The binder covered a largely helical surface of a DinB family protein from Vibrio, where aromatic and aliphatic side chains lay among charged and polar ones.

Target sequence: MQSLLKVFEYKFWSDTRLLEAIGALDKESSLYAFCCQQLNHMVIVEELFQSRLLDQSPPHKETNTLSVPNFEELEQRLISSNSWYLKQVQSTATDALSSDVNFVFADGKQGSMTIYEIFFHISNHATYHRSAIGHRIEYEGFVRPADTYSLYIHVAEPERRTKS

Starting design, an 89-residue minibinder: VDEELKELVESEKFKRVAEIYGSPEEFKRFAKFFLEKGKNDKEVKEMLKSLTDRQLALLFMSFLGDGQKNPKKFAEYVKSEEFKKYLGL

Predicted complex (target, then binder):
Amino acid sequence: MQSLLKVFEYKFWSDTRLLEAIGALDKESSLYAFCCQQLNHMVIVEELFQSRLLDQSPPHKETNTLSVPNFEELEQRLISSNSWYLKQVQSTATDALSSDVNFVFADGKQGSMTIYEIFFHISNHATYHRSAIGHRIEYEGFVRPADTYSLYIHVAEPERRTKS
Amino acid sequence: VDEELKELVESEKFKRVAEIYGSPEEFKRFAKFFLEKGKNDKEVKEMLKSLTDRQLALLFMSFLGDGQKNPKKFAEYVKSEEFKKYLGL
Repeated sequence: MQSLLKVFEYKFWSDTRLLEAIGALDKESSLYAFCCQQLNHMVIVEELFQSRLLDQSPPHKETNTLSVPNFEELEQRLISSNSWYLKQVQSTATDALSSDVNFVFADGKQGSMTIYEIFFHISNHATYHRSAIGHRIEYEGFVRPADTYSLYIHVAEPERRTKS
Repeated sequence: VDEELKELVESEKFKRVAEIYGSPEEFKRFAKFFLEKGKNDKEVKEMLKSLTDRQLALLFMSFLGDGQKNPKKFAEYVKSEEFKKYLGL
């Protein structure tokens, strides 16, 4: 449980670095459009799994959309999603993590995952897409946003790098 | 102006912890929000004084996720038993 909470604290930090990097791009560039499209997908997937954990109707019919909300909306939705998942991870009892959640995927097919598998998927999915966005930003000649769990630990708990 | 509260919410500790998870501008909004609420509400002021670094981080991340969008609702939320439980108070 403590380790899972640190993973989501890391996700919050890393997603924030990504949002800062995207927000600094030229709004008219194809790079900015690519980043916002990827961010839209990240946010939609997180919100879909939120509804599944809550046993509510899905808020989205697809995992991405042709019409992409503006960056400010995507930014606020991602930050809100991160806050929500932190609360869920903190409040979920360890013995509940193995409980099954049944749902229908966006393609209409059946799915079943444990609560732990959903939390892992949210973290892993975000890392997957952050890496793709970060690579594309760097390839286009810009500074790749800060990431990686070990760097997060250096930033968040700098005392680990000094002797007691 | 409550100088003790101002020193707390603008402290290097609060700034360092908050800026891990958000921008300097977001921290300024956070500090302004809690300076106003804490000077008018002793319970909020005492809660802010008692936070560990981790509890402060959780509070700040919650402010970013919910509080900026709905400040009035968030002001009620931070006094709720649900929020106290979330922080481990």

Binder I20 and Y21, on helix 2, sat around target W13. From helix 5, binder M61 and L64 met target F12, while R54 and D66 formed salt bridges with target E9 and K87. Binder Y77 and Y86 also leaned on K87.

All structures and binding outcomes here were computed, with no affinity measurements behind them. Each mutant was built on, and compared with, the best design so far, called the template.

## Mutant 1: M61Y+G65S

With M61Y+G65S, predicted binding went down. Binder M61 had packed against target F12 and L86, but tyrosine kept only F12. Serine lost G65's backbone hydrogen bond to target S80, and binder Y21 and L64 came off F12. Either larger side chain may have crowded helix 5 against the target.

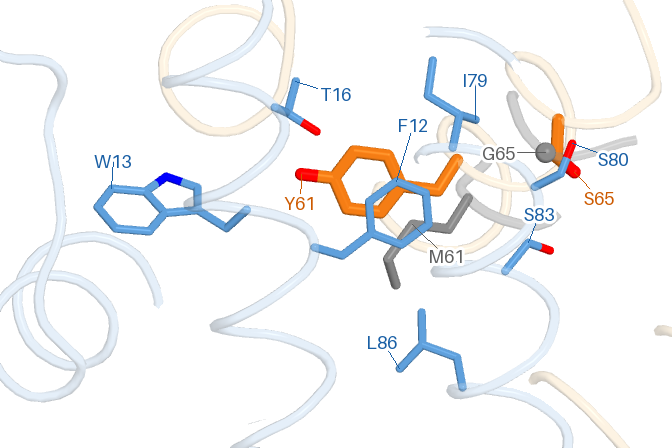
M61Y+G65S near target F12, S80 and L86, with old side chains gray, new ones orange and target residues blue. Throughout, dashed lines are the polar contacts of just the one model drawn; the description keeps to bonds found in a majority of the models.

## Mutant 2: R54V

The predicted effect of R54V on binding was strongly unfavorable. Binder R54 had lain against target L5 and paired with E9; with valine, the complex could not be placed reliably. A short, branched side chain probably lacked the reach and polarity for this charged patch.

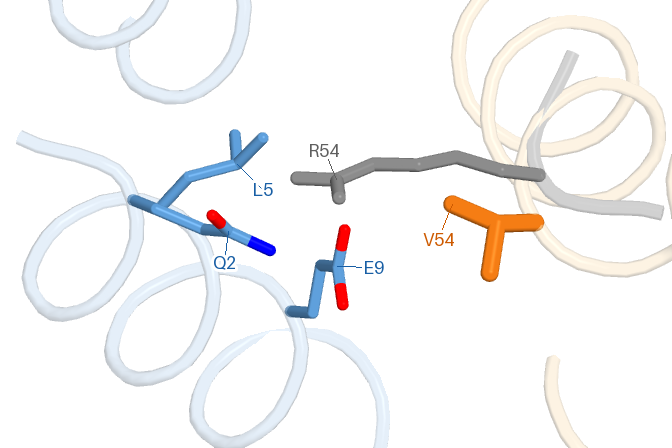
R54V beside target Q2, L5 and E9.

## Mutant 3: E19K+R54H+L64A+Y86P

Grafting E19K+R54H+L64A+Y86P onto the template loosened its predicted grip. Histidine traded the salt bridge to target E9 for a hydrogen bond, alanine only grazed target F12, and proline kept target Q90 but lost K87. Binder D66 also lost its salt bridge, while position 19 made little contact either way. Thinner packing was a plausible cause, though no single mutation could be blamed.

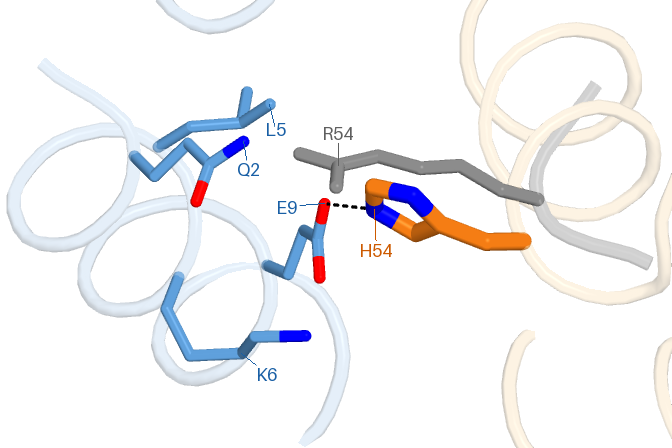
R54H beside target L5, K6 and E9.

## Mutant 4: I20Q+S62D

With I20Q+S62D, the binder likely ranked below the template in affinity. Glutamine kept the backbone hydrogen bond to target R17 and contact with A156, but gave up isoleucine's packing on W13 and V155. Aspartate gained a salt bridge to target K87 and a hydrogen bond to S83. The lost hydrophobic packing may have outweighed these polar gains.

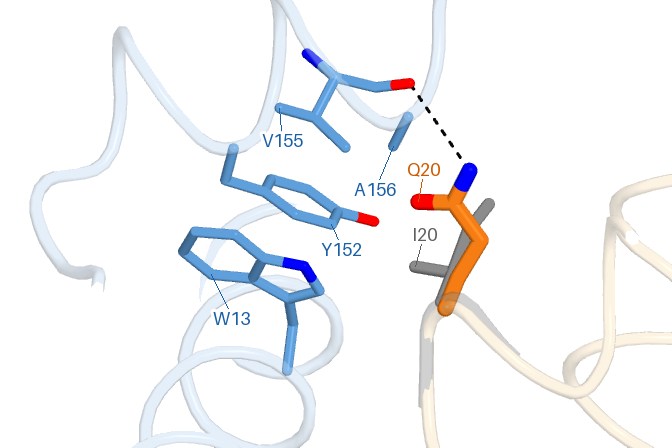
I20Q among target W13, Y152, V155 and A156.

## Mutant 5: K69V

I called K69V a winner for predicted binding. The lysine on helix 5 had found no lasting partner, whereas valine packed against target Q76. A compact nonpolar group seemed to suit that spot, even though binder S62 lost its hydrogen bond to target K87. This mutant became the template.

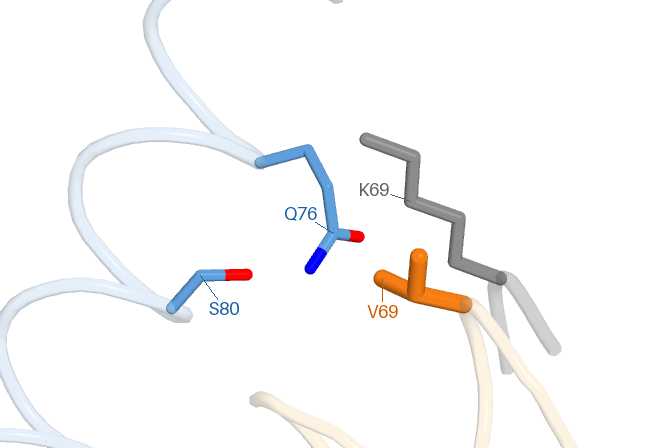
K69V beside target Q76 and S80.

## Mutant 6: L87I

Against the target, L87I was predicted to perform on par with the template. Binder L87, on helix 7, had only brushed target Q90, and isoleucine made no persistent contact. This peripheral position apparently tolerated either isomer, and leucine was retained.

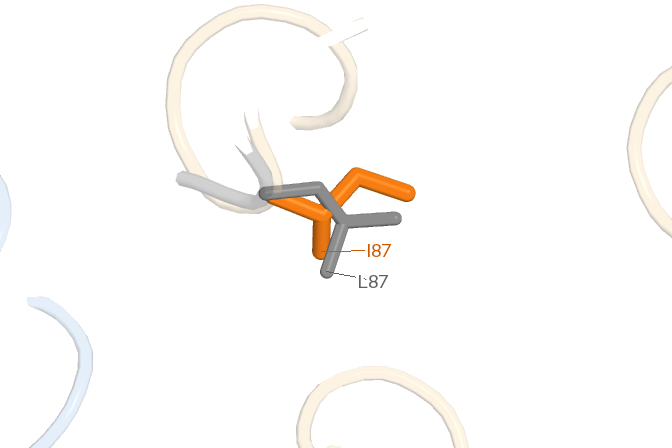
L87I, with no target residue close enough to be drawn.

## Mutant 7: R54K+L58V+Y77H+L87A

With R54K+L58V+Y77H+L87A, predicted binding fell sharply. In the template, binder R54 and L58 had both engaged target E9, and Y77 had rested on target K87. The mutant had no dependable docked arrangement. Lysine preserved the charge at 54, but shrinking several side chains together may have removed too much support.

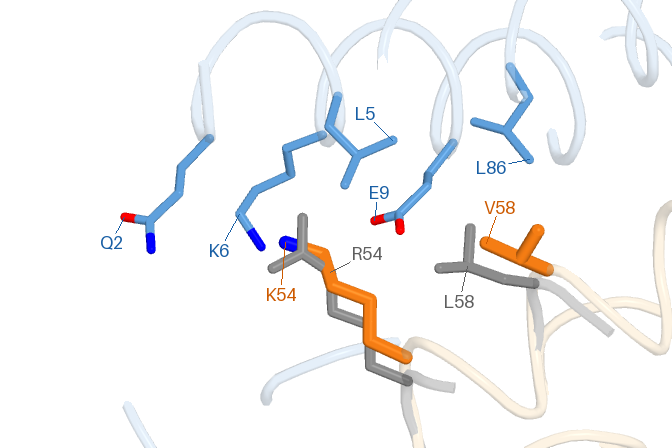
R54K+L58V near target L5, K6, E9 and L86.

## Mutant 8: G65E

The computed effect of G65E on binding was severely unfavorable. Binder G65 had approached closely enough to hydrogen-bond through its backbone to target S80, and with glutamate no convincing complex emerged. As with the earlier serine, the likely problem was lack of room for a side chain.

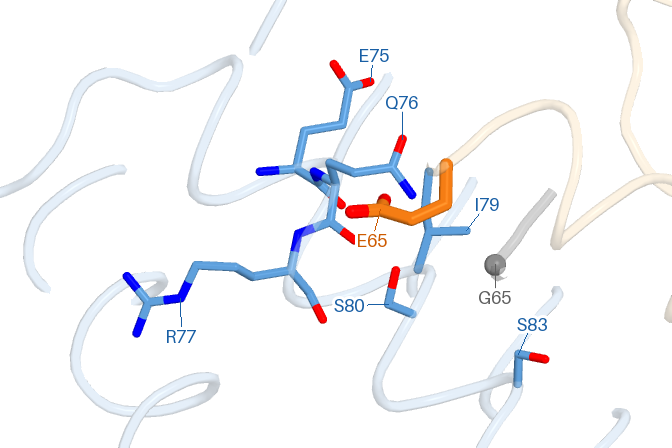
G65E laid onto the template's pose, near target Q76, I79, S80 and S83.

## Mutant 9: Y21H+S62R

Grafting Y21H+S62R onto the template greatly loosened its modelled grip. Binder Y21 had nestled among target F12, W13 and Y152, hydrogen-bonding to the last, while S62 had skimmed target S83. The mutant's placement was uncertain. Histidine may have filled the aromatic cluster poorly, or arginine may have been repelled by target K87.

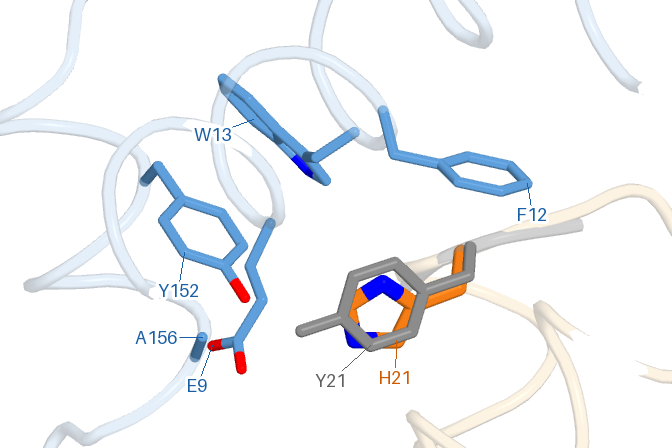
Y21H among target F12, W13 and Y152.

## Mutant 10: F27Y+R54E

With F27Y+R54E, the binder likely ranked far below the template in affinity. Binder F27, on helix 3, had made no regular target contact. R54 had hydrogen-bonded to target Q2 and paired with E9, though close to the like-charged K6. With no trustworthy pose, the effect of reversing that charge could not be separated from any disturbance of the binder's fold by tyrosine.

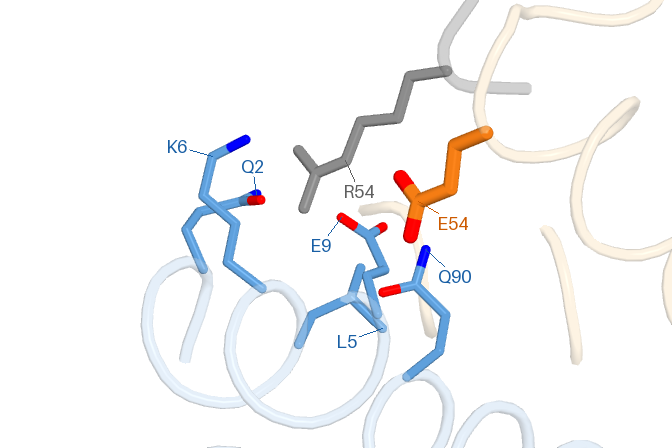
R54E laid onto the template's pose, near target Q2, K6 and E9.

## Mutant 11: G22A+E26N+G65M+V69R

I called G22A+E26N+G65M+V69R a heavy loser for predicted binding. Binder G22 and E26 had touched the target only lightly, but G65 and V69 had held target S80 and Q76. The mutant settled into no credible binding mode. Crowding at 65 again fitted the result, although replacing the useful valine could also have mattered.

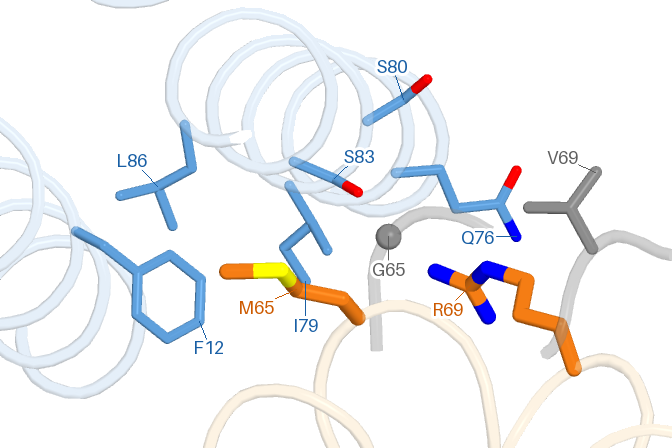
G65M+V69R near target Q76, I79, S80 and S83.

## Mutant 12: S62N

Against the target, S62N was predicted to perform far worse than the template. Asparagine turned serine's glancing contact with target S83 into a hydrogen bond, but binder D66 lost its own bond to S83, and binder Y86 left target L86. Competition for S83 was possible, yet the contacts hardly explained so large a drop.

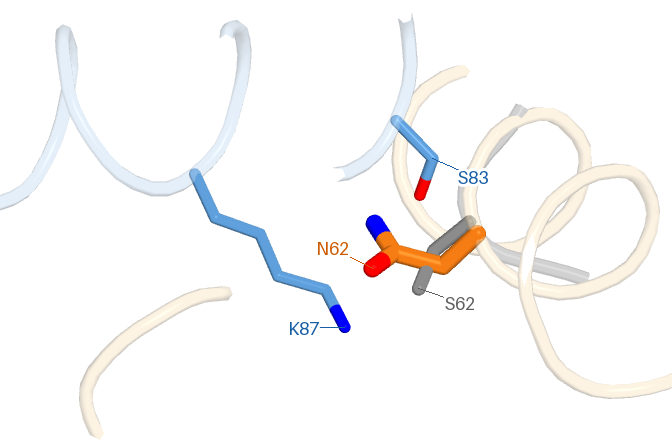
S62N beside target S83 and K87.

## Mutant 13: E26M+Q68M

With E26M+Q68M, predicted binding went up. Binder positions 26 and 68 only brushed target I79 and Q76, respectively, both before and after. Elsewhere, binder G22 gained a backbone hydrogen bond to target R17. Less polar side chains may have suited the rim, but the contacts gave no clear explanation. Both methionines entered the template.

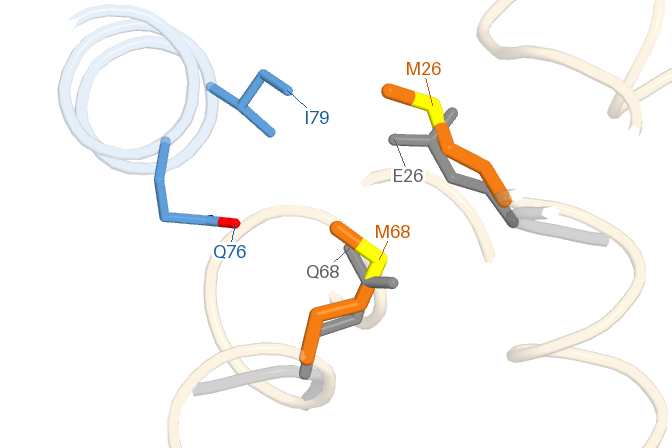
E26M+Q68M near target Q76 and I79.

## Mutant 14: R16E+L64T+Y77F+Y86W

The predicted effect of R16E+L64T+Y77F+Y86W on binding was strongly unfavorable. Glutamate lost binder R16's light contact with target V155, A156 and P158. Threonine gave up L64's packing on target F12 and its backbone hydrogen bond to Q76. Phenylalanine stayed on target K87, while tryptophan shifted from K87 to L86 and kept Q90. As in mutant 3, weaker cover of F12 was one suspect among several.

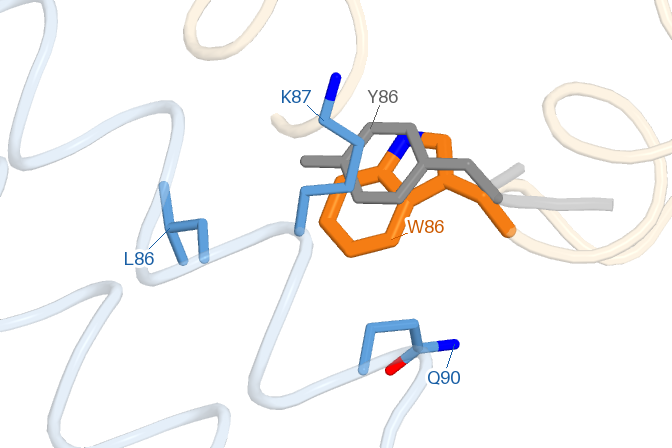
Y86W beside target L86, K87 and Q90.

## Mutant 15: R54E+N70D+Y77F+V78I

Grafting R54E+N70D+Y77F+V78I onto the template improved its predicted grip. Binder R54 had paired with target E9 while lying near K6; glutamate instead paired with K6 and packed against the like-charged E9. Phenylalanine still rested on target K87, and positions 70 and 78 stayed off the interface. Binder K85 and Y86 gained packing on target S91 and L86.

R54E and Y77F had each appeared in a much poorer mutant, so their effects apparently depended on the other residues present. All four mutations were carried forward, with none individually credited.

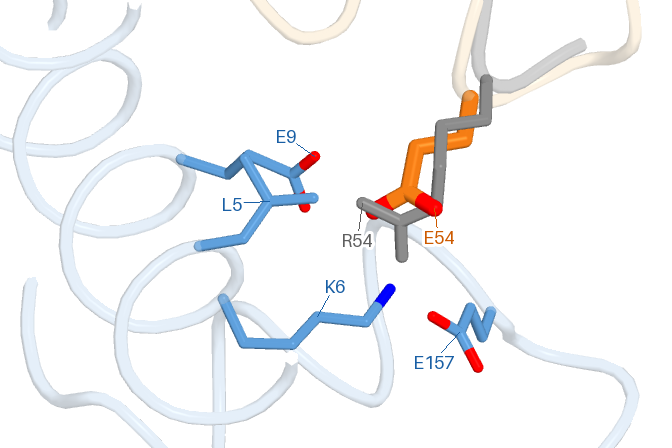
R54E beside target L5, K6, E9 and E157.

## Mutant 16: L58T

With L58T, the binder likely ranked far below the template in affinity. Binder L58 had lightly touched target L5, E9, L86 and Q90, and threonine reached none consistently. Binder E54 also lost its packing on target E9, while R16 and D66 lost hydrogen bonds to target A156 and S83. Leucine probably served as a hydrophobic filler that steadied the wider interface.

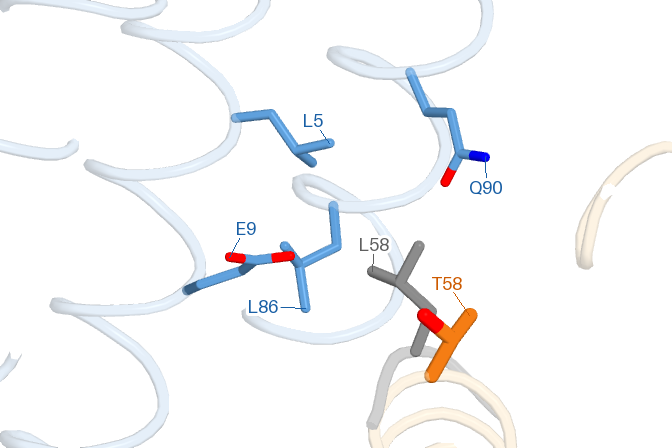
L58T near target L5, E9, L86 and Q90.

## The overall best design

Mutant 15 was the best design, carrying E26M+R54E+Q68M+K69V+N70D+Y77F+V78I relative to the start. It was predicted to bind far better than the starting design, with a confidently modelled interface.

Final sequence: VDEELKELVESEKFKRVAEIYGSPEMFKRFAKFFLEKGKNDKEVKEMLKSLTDEQLALLFMSFLGDGMVDPKKFAEFIKSEEFKKYLGL

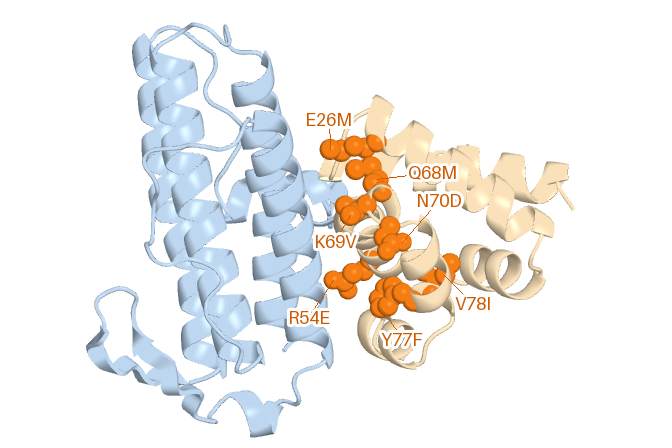
The final complex, with the target pale blue, the binder pale orange and side chains that differ from the start as orange spheres.

## What this target wanted

The predictions favored hydrophobic cover for target F12, W13 and their neighbors: isoleucine at binder position 20, tyrosine at 21, methionine at 61 and leucine at 64. Around target K87 they favored aromatic rings at binder 77 and 86 and aspartate at 66, while binder R16 hydrogen-bonded to the backbone of target V155 and A156. Much of this evidence came from combined mutations.

Single mutations more directly supported leucine at binder 58, serine at 62, glycine at 65 against target S80, and valine at 69 against target Q76. Binder 54 appeared to need a charged side chain, either arginine pairing with target E9 or, in the final setting, glutamate pairing with K6.

The changes to avoid, by these predictions, were valine at 54, a small polar residue at 58, enlargement of 62 or 65, and trading hydrophobic packing for extra polar contacts.